# Mutational analysis of an antibody Fv modelled against ribosomal protein L14e

## The starting interface

The starting design is an antibody Fv modelled on the archaeal 50S ribosomal protein L14e. All structures and binding outcomes described here come from computation, not from measurement.

Target sequence: MIIMEIGRVCIKTKGREAGQKVVVLSDVKSGKVLVDGEKVKRKECNVLHLFPLKDKVSVGKDAKHEEVVKVLKG

Starting design: VH: QVQLVQSGAEVKKPGASVKVSCKASGYTFTSLTINWVRQATGQGLEWMGWILPKYGLVGYAQKFQGRVTMTRNTSISTAYMELSSLRSEDTAVYYCARDPEDKDAFLFDYWGQGTTVTVSS VL: QSVLTQPPSVSAAPGQKVTISCSGSSSNIGKNGVSWYQQLPGTAPKLLIYDNDERSSGIPDRFSGSKSGTSATLGITGLQTGDEADYYCGTEQNSINNPVVFGGGTKLTVL

Folding the sequences together gives this model.
Amino acid sequence: MIIMEIGRVCIKTKGREAGQKVVVLSDVKSGKVLVDGEKVKRKECNVLHLFPLKDKVSVGKDAKHEEVVKVLKG
Amino acid sequence: QVQLVQSGAEVKKPGASVKVSCKASGYTFTSLTINWVRQATGQGLEWMGWILPKYGLVGYAQKFQGRVTMTRNTSISTAYMELSSLRSEDTAVYYCARDPEDKDAFLFDYWGQGTTVTVSS
Amino acid sequence: QSVLTQPPSVSAAPGQKVTISCSGSSSNIGKNGVSWYQQLPGTAPKLLIYDNDERSSGIPDRFSGSKSGTSATLGITGLQTGDEADYYCGTEQNSINNPVVFGGGTKLTVL
Repeated sequence: MIIMEIGRVCIKTKGREAGQKVVVLSDVKSGKVLVDGEKVKRKECNVLHLFPLKDKVSVGKDAKHEEVVKVLKG
Repeated sequence: QVQLVQSGAEVKKPGASVKVSCKASGYTFTSLTINWVRQATGQGLEWMGWILPKYGLVGYAQKFQGRVTMTRNTSISTAYMELSSLRSEDTAVYYCARDPEDKDAFLFDYWGQGTTVTVSS
Repeated sequence: QSVLTQPPSVSAAPGQKVTISCSGSSSNIGKNGVSWYQQLPGTAPKLLIYDNDERSSGIPDRFSGSKSGTSATLGITGLQTGDEADYYCGTEQNSINNPVVFGGGTKLTVL
């Protein structure tokens, strides 16, 4: 079962960033998670606007943007 | 200029399927979701689902799960909605619309002209 | 029934003002942005207002939107006969199975 958790790779499905990959960097709180991606600035995002993939990467909640970009490429 | 142009009217019998097309122009087709909304004569708007053309990802309204299939052909910037096992209650005008909204909302700024589907025995 | 409740019809004379209400809940209007659509007879819906109170491009300022609590309101001043149409509110709902919801629509008659 694919779950929304730290390290989950997702596709954003809303707005101008639709189609961009992001990594989840927080637990779900009030229907939102913190995300970051190569072309998506770190921000809170509604879980309904994320399509979770099977991929999960090894990052912590305090990962820097550069670290997130590396794991998305690698 | 953004434009969504839909296929022509369809007349179907109960139990058949219909596939409506929506050709996009004036923007990058793969960058925004296309949403499908239908409207029975004299009735309100009913959302059916979205497709994200870049990956062909879909999200369907629960009411249509198992009967609707949304696809696209990115080489011709065209989205498709197919509804199977048609019933008389499926008689409606079917619209495609794009959604550029970044916030917790939706914003259907451009709509296709609509495709009338009539289901009668 | 529609998740969002609108009056079935409203009417007013040319030059007057009308408001159209849209009542929802904390899981939709209370949390999320409201958009409004005009549907002239025989045509596709047209975006008027988004994000509660922002006018779409080309929409005159006699159209306005507002939101309070779990209710939204579309205001139209200086009514013209060409404003005779159906009006729909819409918003996002906190539901993966039904995230896009519309009101039942309001028919505006200008008489």

Numbering is sequential along each chain rather than by an antibody scheme. Binder residues are marked VH or VL, and unmarked residues belong to the target.

CDR-H2 covers a largely nonpolar patch comprising Ile11, Thr13, Ala18, Gly19 and Phe51. CDR-H3 follows the basic loop from Lys14 to Arg16, with VH Asp99 forming a salt bridge to Lys14. In CDR-L3, VL Glu92 hydrogen-bonds to His49 and VL Ile96 rests against Leu48.

## CDR-H3 and CDR-H2 along the Thr13–Ala18 loop

VH Glu101Lys reverses the charge of a CDR-H3 residue whose backbone hydrogen-bonds to that of Gly15. The mutant is expected to be a stronger binder and becomes the baseline, the design on which later mutants are built and judged. Its backbone now pairs with Arg16, despite the proximity of two positive charges, and VH Asp104 gains a salt bridge to Lys12. The benefit may come from this reseating of the loop.

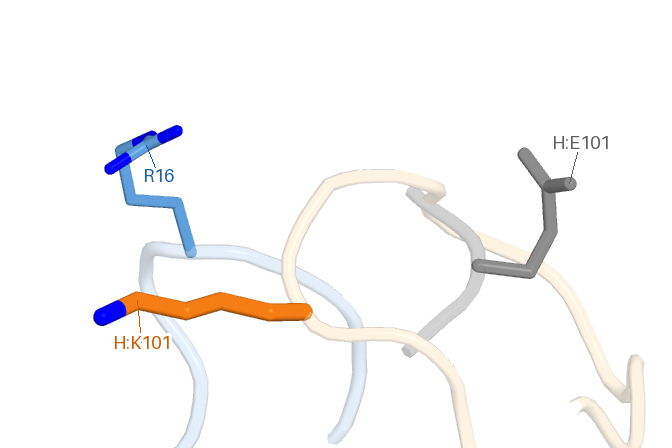
VH Glu101Lys near Arg16, with the old binder laid onto the new pose (old side chain gray, new orange, target residues blue). Only one of the repeated predictions is pictured each time, with dashes for its possible hydrogen bonds; a bond that most other predictions lack is treated as absent in the text.

VH Leu52Phe enlarges a CDR-H2 side chain that only grazes Ile11, Lys12, Thr13 and Gly19. A stronger binder is expected, and the mutation is carried forward. The ring lies against Ala18 and Gly19, probably filling space that leucine leaves above these small residues.

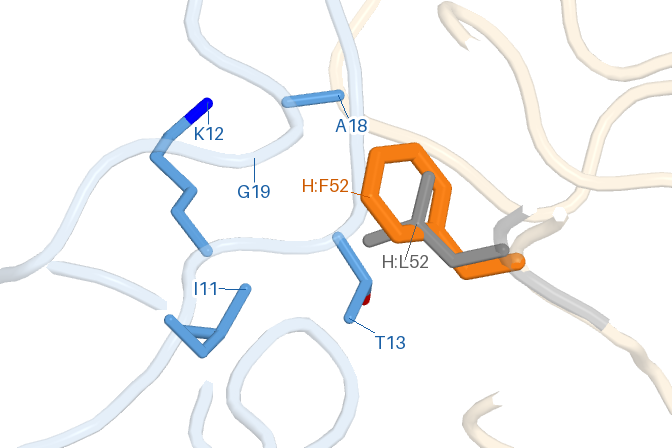
VH Leu52Phe with Ile11, Lys12, Thr13, Ala18 and Gly19.

VH Lys103Asp reverses a charge in marginal contact with Lys14 and Gly15. This mutant is expected to be a much weaker binder than the baseline. It yields no reliable pose, so contacts cannot explain the loss; possibly another acid between VH Asp102 and VH Asp104 distorts the loop.

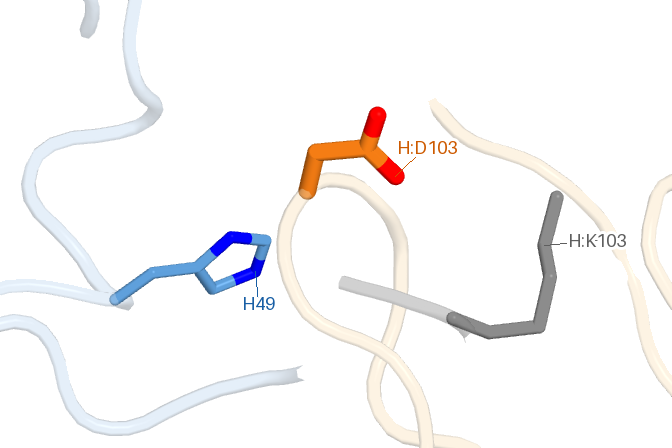
VH Lys103Asp laid onto the earlier design's pose, with His49.

VH Lys103Gln puts a neutral amide at the same lightly engaged position. Predicted binding is essentially unchanged, and the baseline stands. Glutamine skims Lys14 and Gly15 as lysine does, suggesting that the positive charge is dispensable.

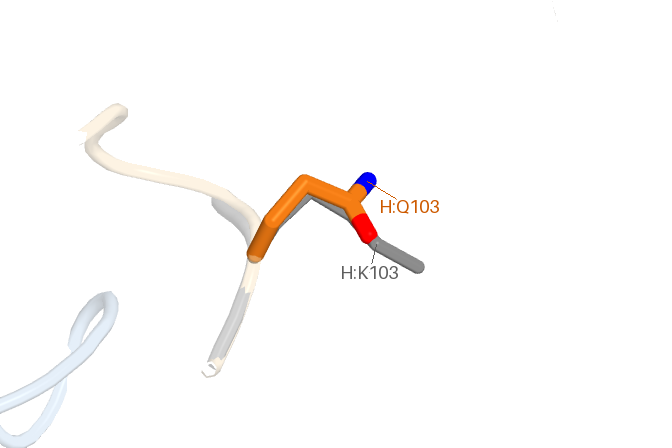
VH Lys103Gln, with no target residue close enough to draw.

VH Asp104Thr replaces an acid that pairs with Lys12, leans on Lys14 and lies near the like-charged Glu17. The result is expected to be a far weaker binder. Threonine merely brushes Lys14 and His49, and losing the salt bridge apparently outweighs any relief from repulsion.

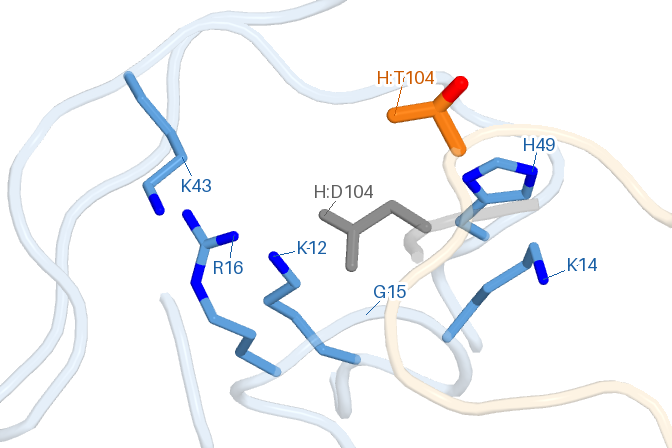
VH Asp104Thr with Lys12, Lys14, Gly15, Arg16, Lys43 and His49.

VH Asp102Asn neutralizes a residue at the edge of contact with Arg16. The mutant is expected to bind about as well as the baseline and is not kept. Asparagine hydrogen-bonds to Arg16, so an uncharged polar group seems sufficient here.

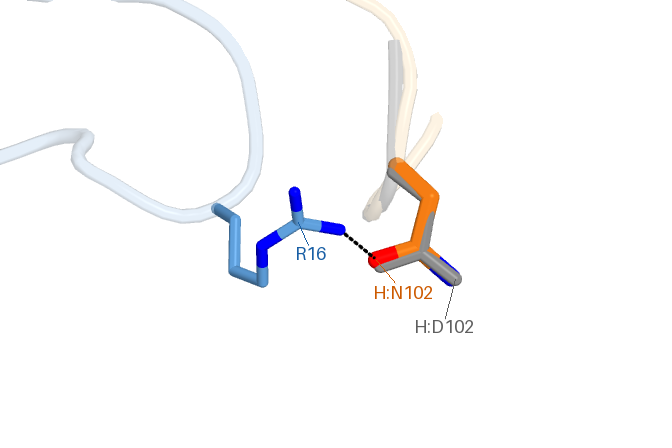
VH Asp102Asn beside Arg16.

VH Lys101Gln removes the charge from the residue whose backbone pairs with Arg16. A much weaker binder is expected. Glutamine makes backbone hydrogen bonds with Gly15 and Arg16 and contacts Ala18, but VH Asp104 loses its hold on Lys12 and Lys14. The Lys12 salt bridge is absent with both glutamate and glutamine at this position, suggesting that lysine helps indirectly by positioning the loop.

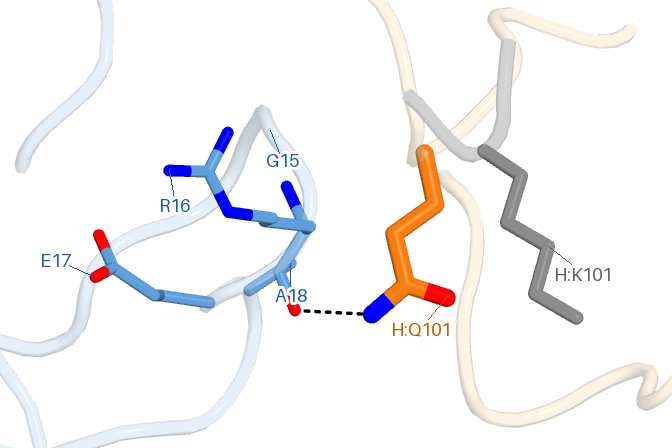
VH Lys101Gln with Gly15, Arg16, Glu17 and Ala18.

## CDR-H1 and the surrounding loops

VH Thr33Val/Lys103Gln/Asp109Pro is combined with VL Ser95Asn. In the baseline, VH Thr33 hydrogen-bonds to the Thr13 backbone, VH Lys103 skims Lys14 and Gly15, VH Asp109 has no persistent target contact, and VL Ser95 grazes Leu48. The combination is expected to be a stronger binder, and all four mutations enter the baseline. VH Val33 gives up the hydrogen bond, while VH Phe52 extends its packing to Ile11 and Thr13; the other mutated sites remain peripheral. Better seating of that ring may explain the gain, but no single mutation can be credited.

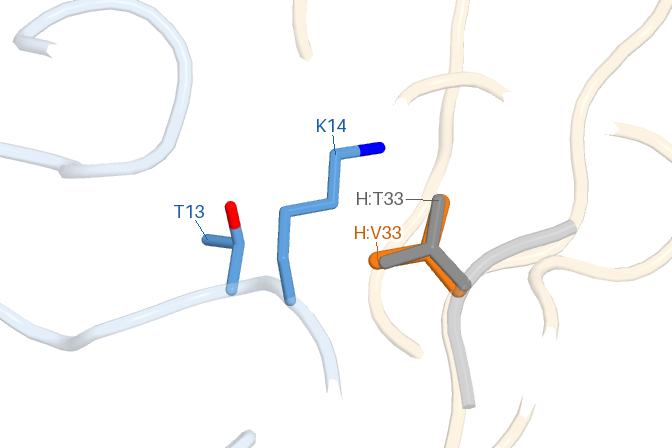
VH Thr33Val with Thr13 and Lys14.

VH Leu32Lys/Asp99Trp/Asp102Tyr/Ala105Tyr replaces two acids that, in this baseline, form salt bridges to Lys14 and Arg16. The leucine lightly contacts Gly15 and Ala18, and the alanine Lys14 and His49. The mutant is expected to be a far weaker binder. It cannot be placed with confidence; exchanging acids for bulky rings against a basic loop is a plausible cause.

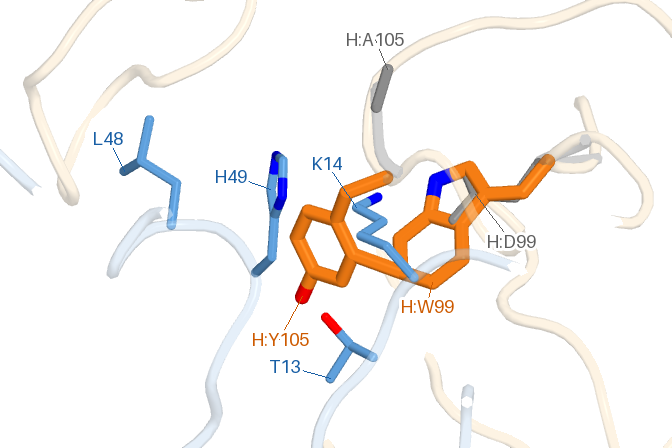
VH Asp99Trp/Ala105Tyr laid onto the earlier design's pose, with Thr13, Lys14, Leu48 and His49.

VH Val33His introduces a polar ring where valine just reaches Thr13. Predicted binding is much weaker. Histidine presses on Thr13 and restores the hydrogen bond to its backbone, but VH Phe52 loses its packing against Ile11 and Thr13. As the threonine also suggests, that hydrogen bond may be worth less than the aromatic packing.

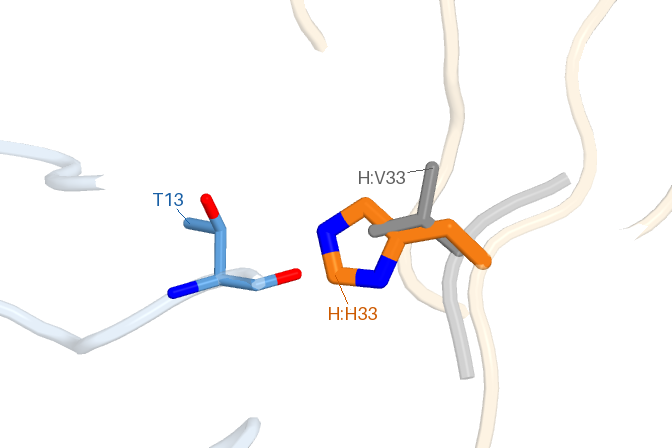
VH Val33His beside Thr13.

VH Pro100Ile/Asp104Leu/Phe106Trp is paired with VL Pro99Met. VH Pro100 grazes Gly15, VH Asp104 bridges to Lys12 and joins VH Phe106 against Lys14, and VL Pro99 rests on Leu48. A far weaker binder is expected. No dependable pose emerges, and the lost acid, the lost proline rigidity and the larger ring could each contribute.

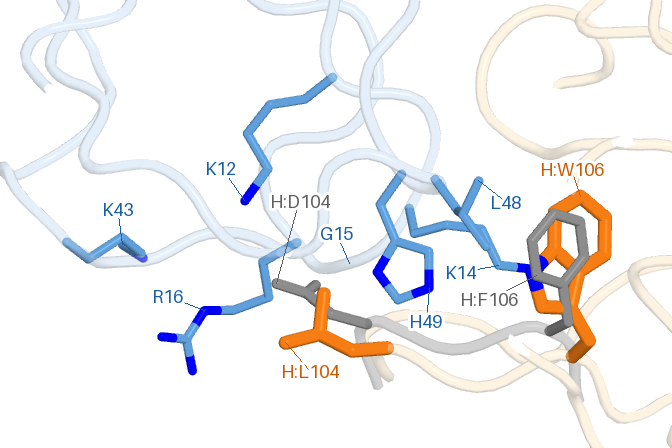
VH Asp104Leu/Phe106Trp with target residues including Lys12, Lys14 and His49.

VH Leu57Met/Gln103Leu/Ala105Asp comes with VL Asn95Ile. VH Leu57 sits against Ile11 and Phe51, whereas the other sites make only glancing contacts among Lys14, Gly15, Leu48 and His49. This mutant is expected to be a much weaker binder. Each new side chain keeps its predecessor's partners, so the contacts do not explain the decline.

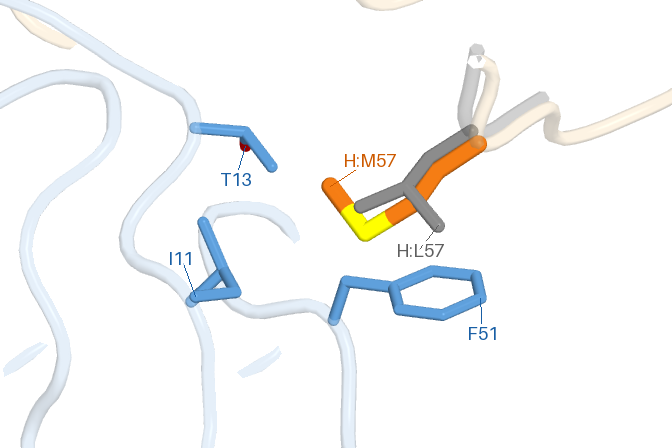
VH Leu57Met with Ile11, Thr13 and Phe51.

VH Ser31Tyr/Leu32Asp/Val33Ile/Tyr55Asn alters a CDR-H1 stretch that skirts Thr13, Gly15 and Ala18. It also replaces the CDR-H2 tyrosine that covers Ile11 and Gly19 and hydrogen-bonds to the Gly19 backbone. The expectation is a far weaker binder. The pose is uncertain, and although losing the tyrosine is a reasonable explanation, its effect is not isolated.

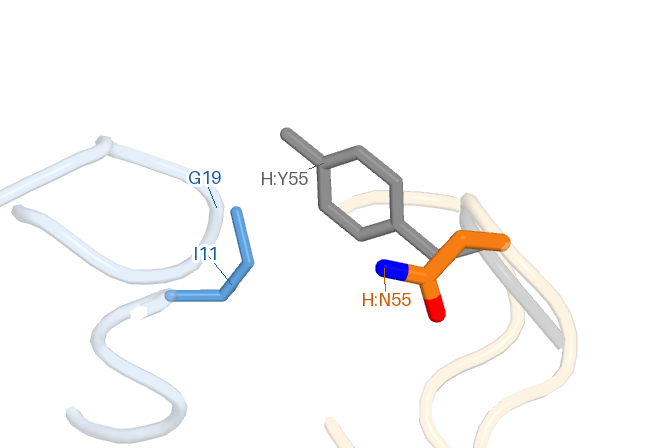
VH Tyr55Asn laid onto the earlier design's pose, with Ile11 and Gly19.

## Contacts around Leu48, Phe51 and Lys14

VL Ile96Val trims a CDR-L3 side chain lying against Leu48. A comparable binder is expected, and the baseline is retained. Valine keeps the contact, so the extra carbon appears unnecessary.

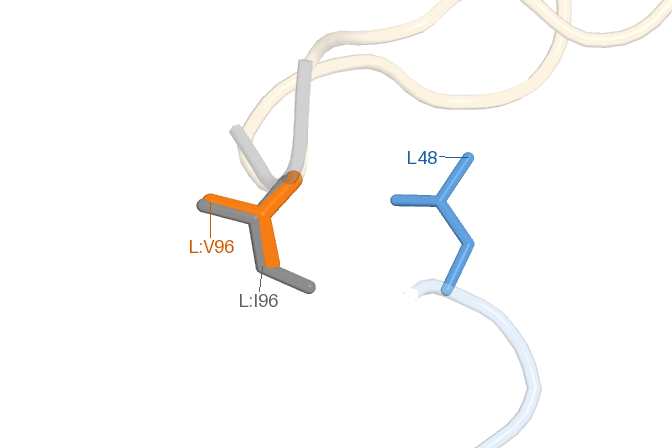
VL Ile96Val beside Leu48.

VL Asn94Gln lengthens an amide that brushes Ser30 and Leu48. Predicted binding stays about level, and the mutation is not adopted. Glutamine reaches Gly31, Asn46 and Leu48 only loosely, consistent with a tolerant position at the rim.

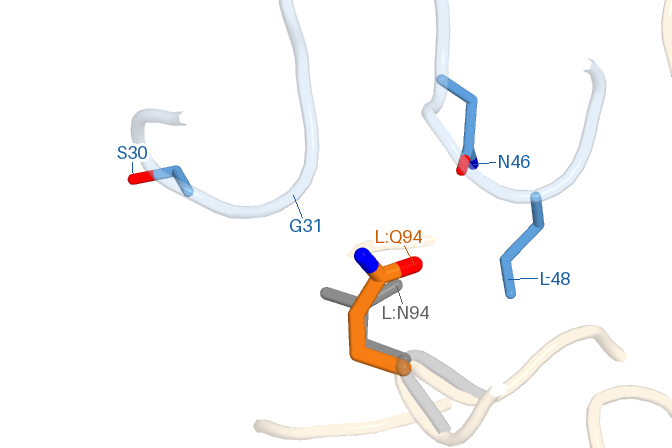
VL Asn94Gln with Ser30, Gly31, Asn46 and Leu48.

VH Trp50Lys exchanges a CDR-H2 ring resting on Phe51 for a flexible cation. The mutant is expected to be a weaker binder. Lysine still contacts Phe51, but Arg16 loses its backbone bond to VH Lys101 and its salt bridge to VH Asp102. The tryptophan's bulk may therefore help seat CDR-H3.

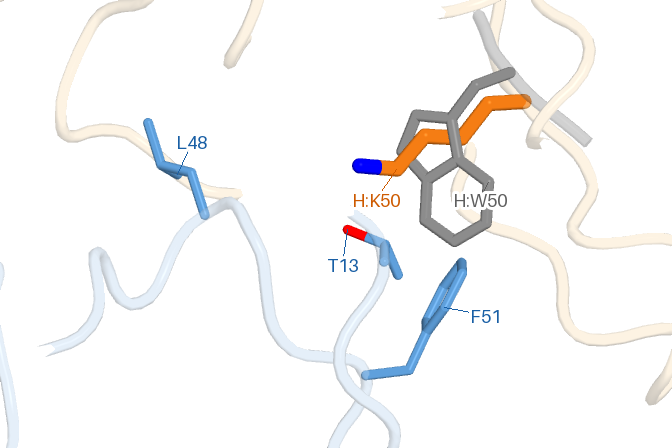
VH Trp50Lys with Thr13, Leu48 and Phe51.

VL Asn94Asp adds a negative charge at the site bordering Ser30 and Leu48. It is expected to give a similar binder, leaving the baseline in place. Aspartate only grazes Leu48 and gains no salt bridge, which again suggests a permissive position.

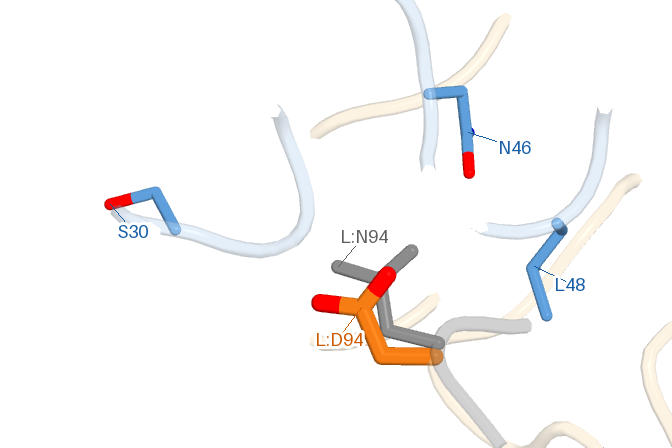
VL Asn94Asp with Ser30, Asn46 and Leu48.

VH Asp99Asn neutralizes the acid that lies against Lys14 and pairs with its charge. A much weaker binder is expected. Asparagine preserves the packing but not the salt bridge. Because the two side chains are nearly the same shape, charge is the likely requirement.

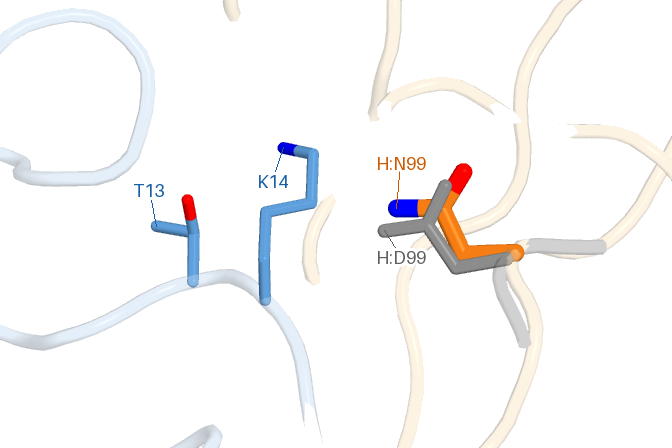
VH Asp99Asn with Thr13 and Lys14.

## The interface as a whole

The best design carries VH Thr33Val/Leu52Phe/Glu101Lys/Lys103Gln/Asp109Pro and VL Ser95Asn. It is expected to be a far stronger binder than the starting design, and its interface is modelled with confidence.

Final design: VH: QVQLVQSGAEVKKPGASVKVSCKASGYTFTSLVINWVRQATGQGLEWMGWIFPKYGLVGYAQKFQGRVTMTRNTSISTAYMELSSLRSEDTAVYYCARDPKDQDAFLFPYWGQGTTVTVSS VL: QSVLTQPPSVSAAPGQKVTISCSGSSSNIGKNGVSWYQQLPGTAPKLLIYDNDERSSGIPDRFSGSKSGTSATLGITGLQTGDEADYYCGTEQNNINNPVVFGGGTKLTVL

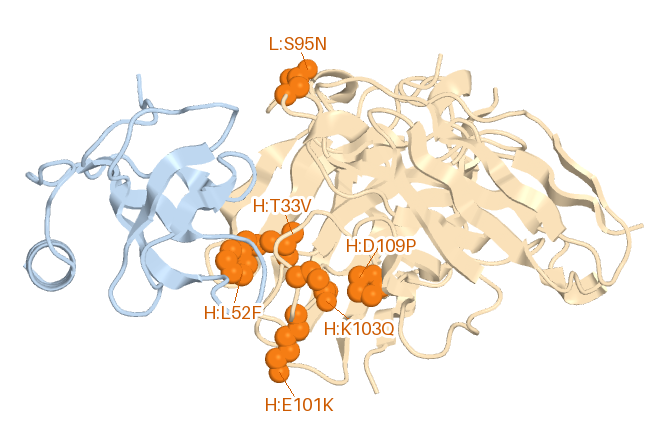
The final complex, with the target pale blue, the binder pale orange and side chains that differ from the start as orange spheres.

The predictions favor a binder that meets the target's lysines with acids, VH Asp99 at Lys14 and VH Asp104 at Lys12, while VH Lys101 pairs its backbone with Arg16. They also favor aromatic and aliphatic cover of the Ile11, Gly19 and Phe51 patch by VH Trp50, VH Phe52, VH Tyr55 and VH Leu57, with a compact residue at VH position 33. On the light-chain side, VL Glu92 hydrogen-bonds to Asn46 and His49, and either isoleucine or valine at VL position 96 suits Leu48.

Conservative polar substitutions appear tolerated at VH positions 102 and 103 and VL position 94. The predictions disfavor neutralizing either lysine-paired acid, as well as VH Gln101, VH Asp103, VH His33 and VH Lys50. An added local contact appears to be a poor trade when it costs a neighbor its salt bridge or aromatic packing.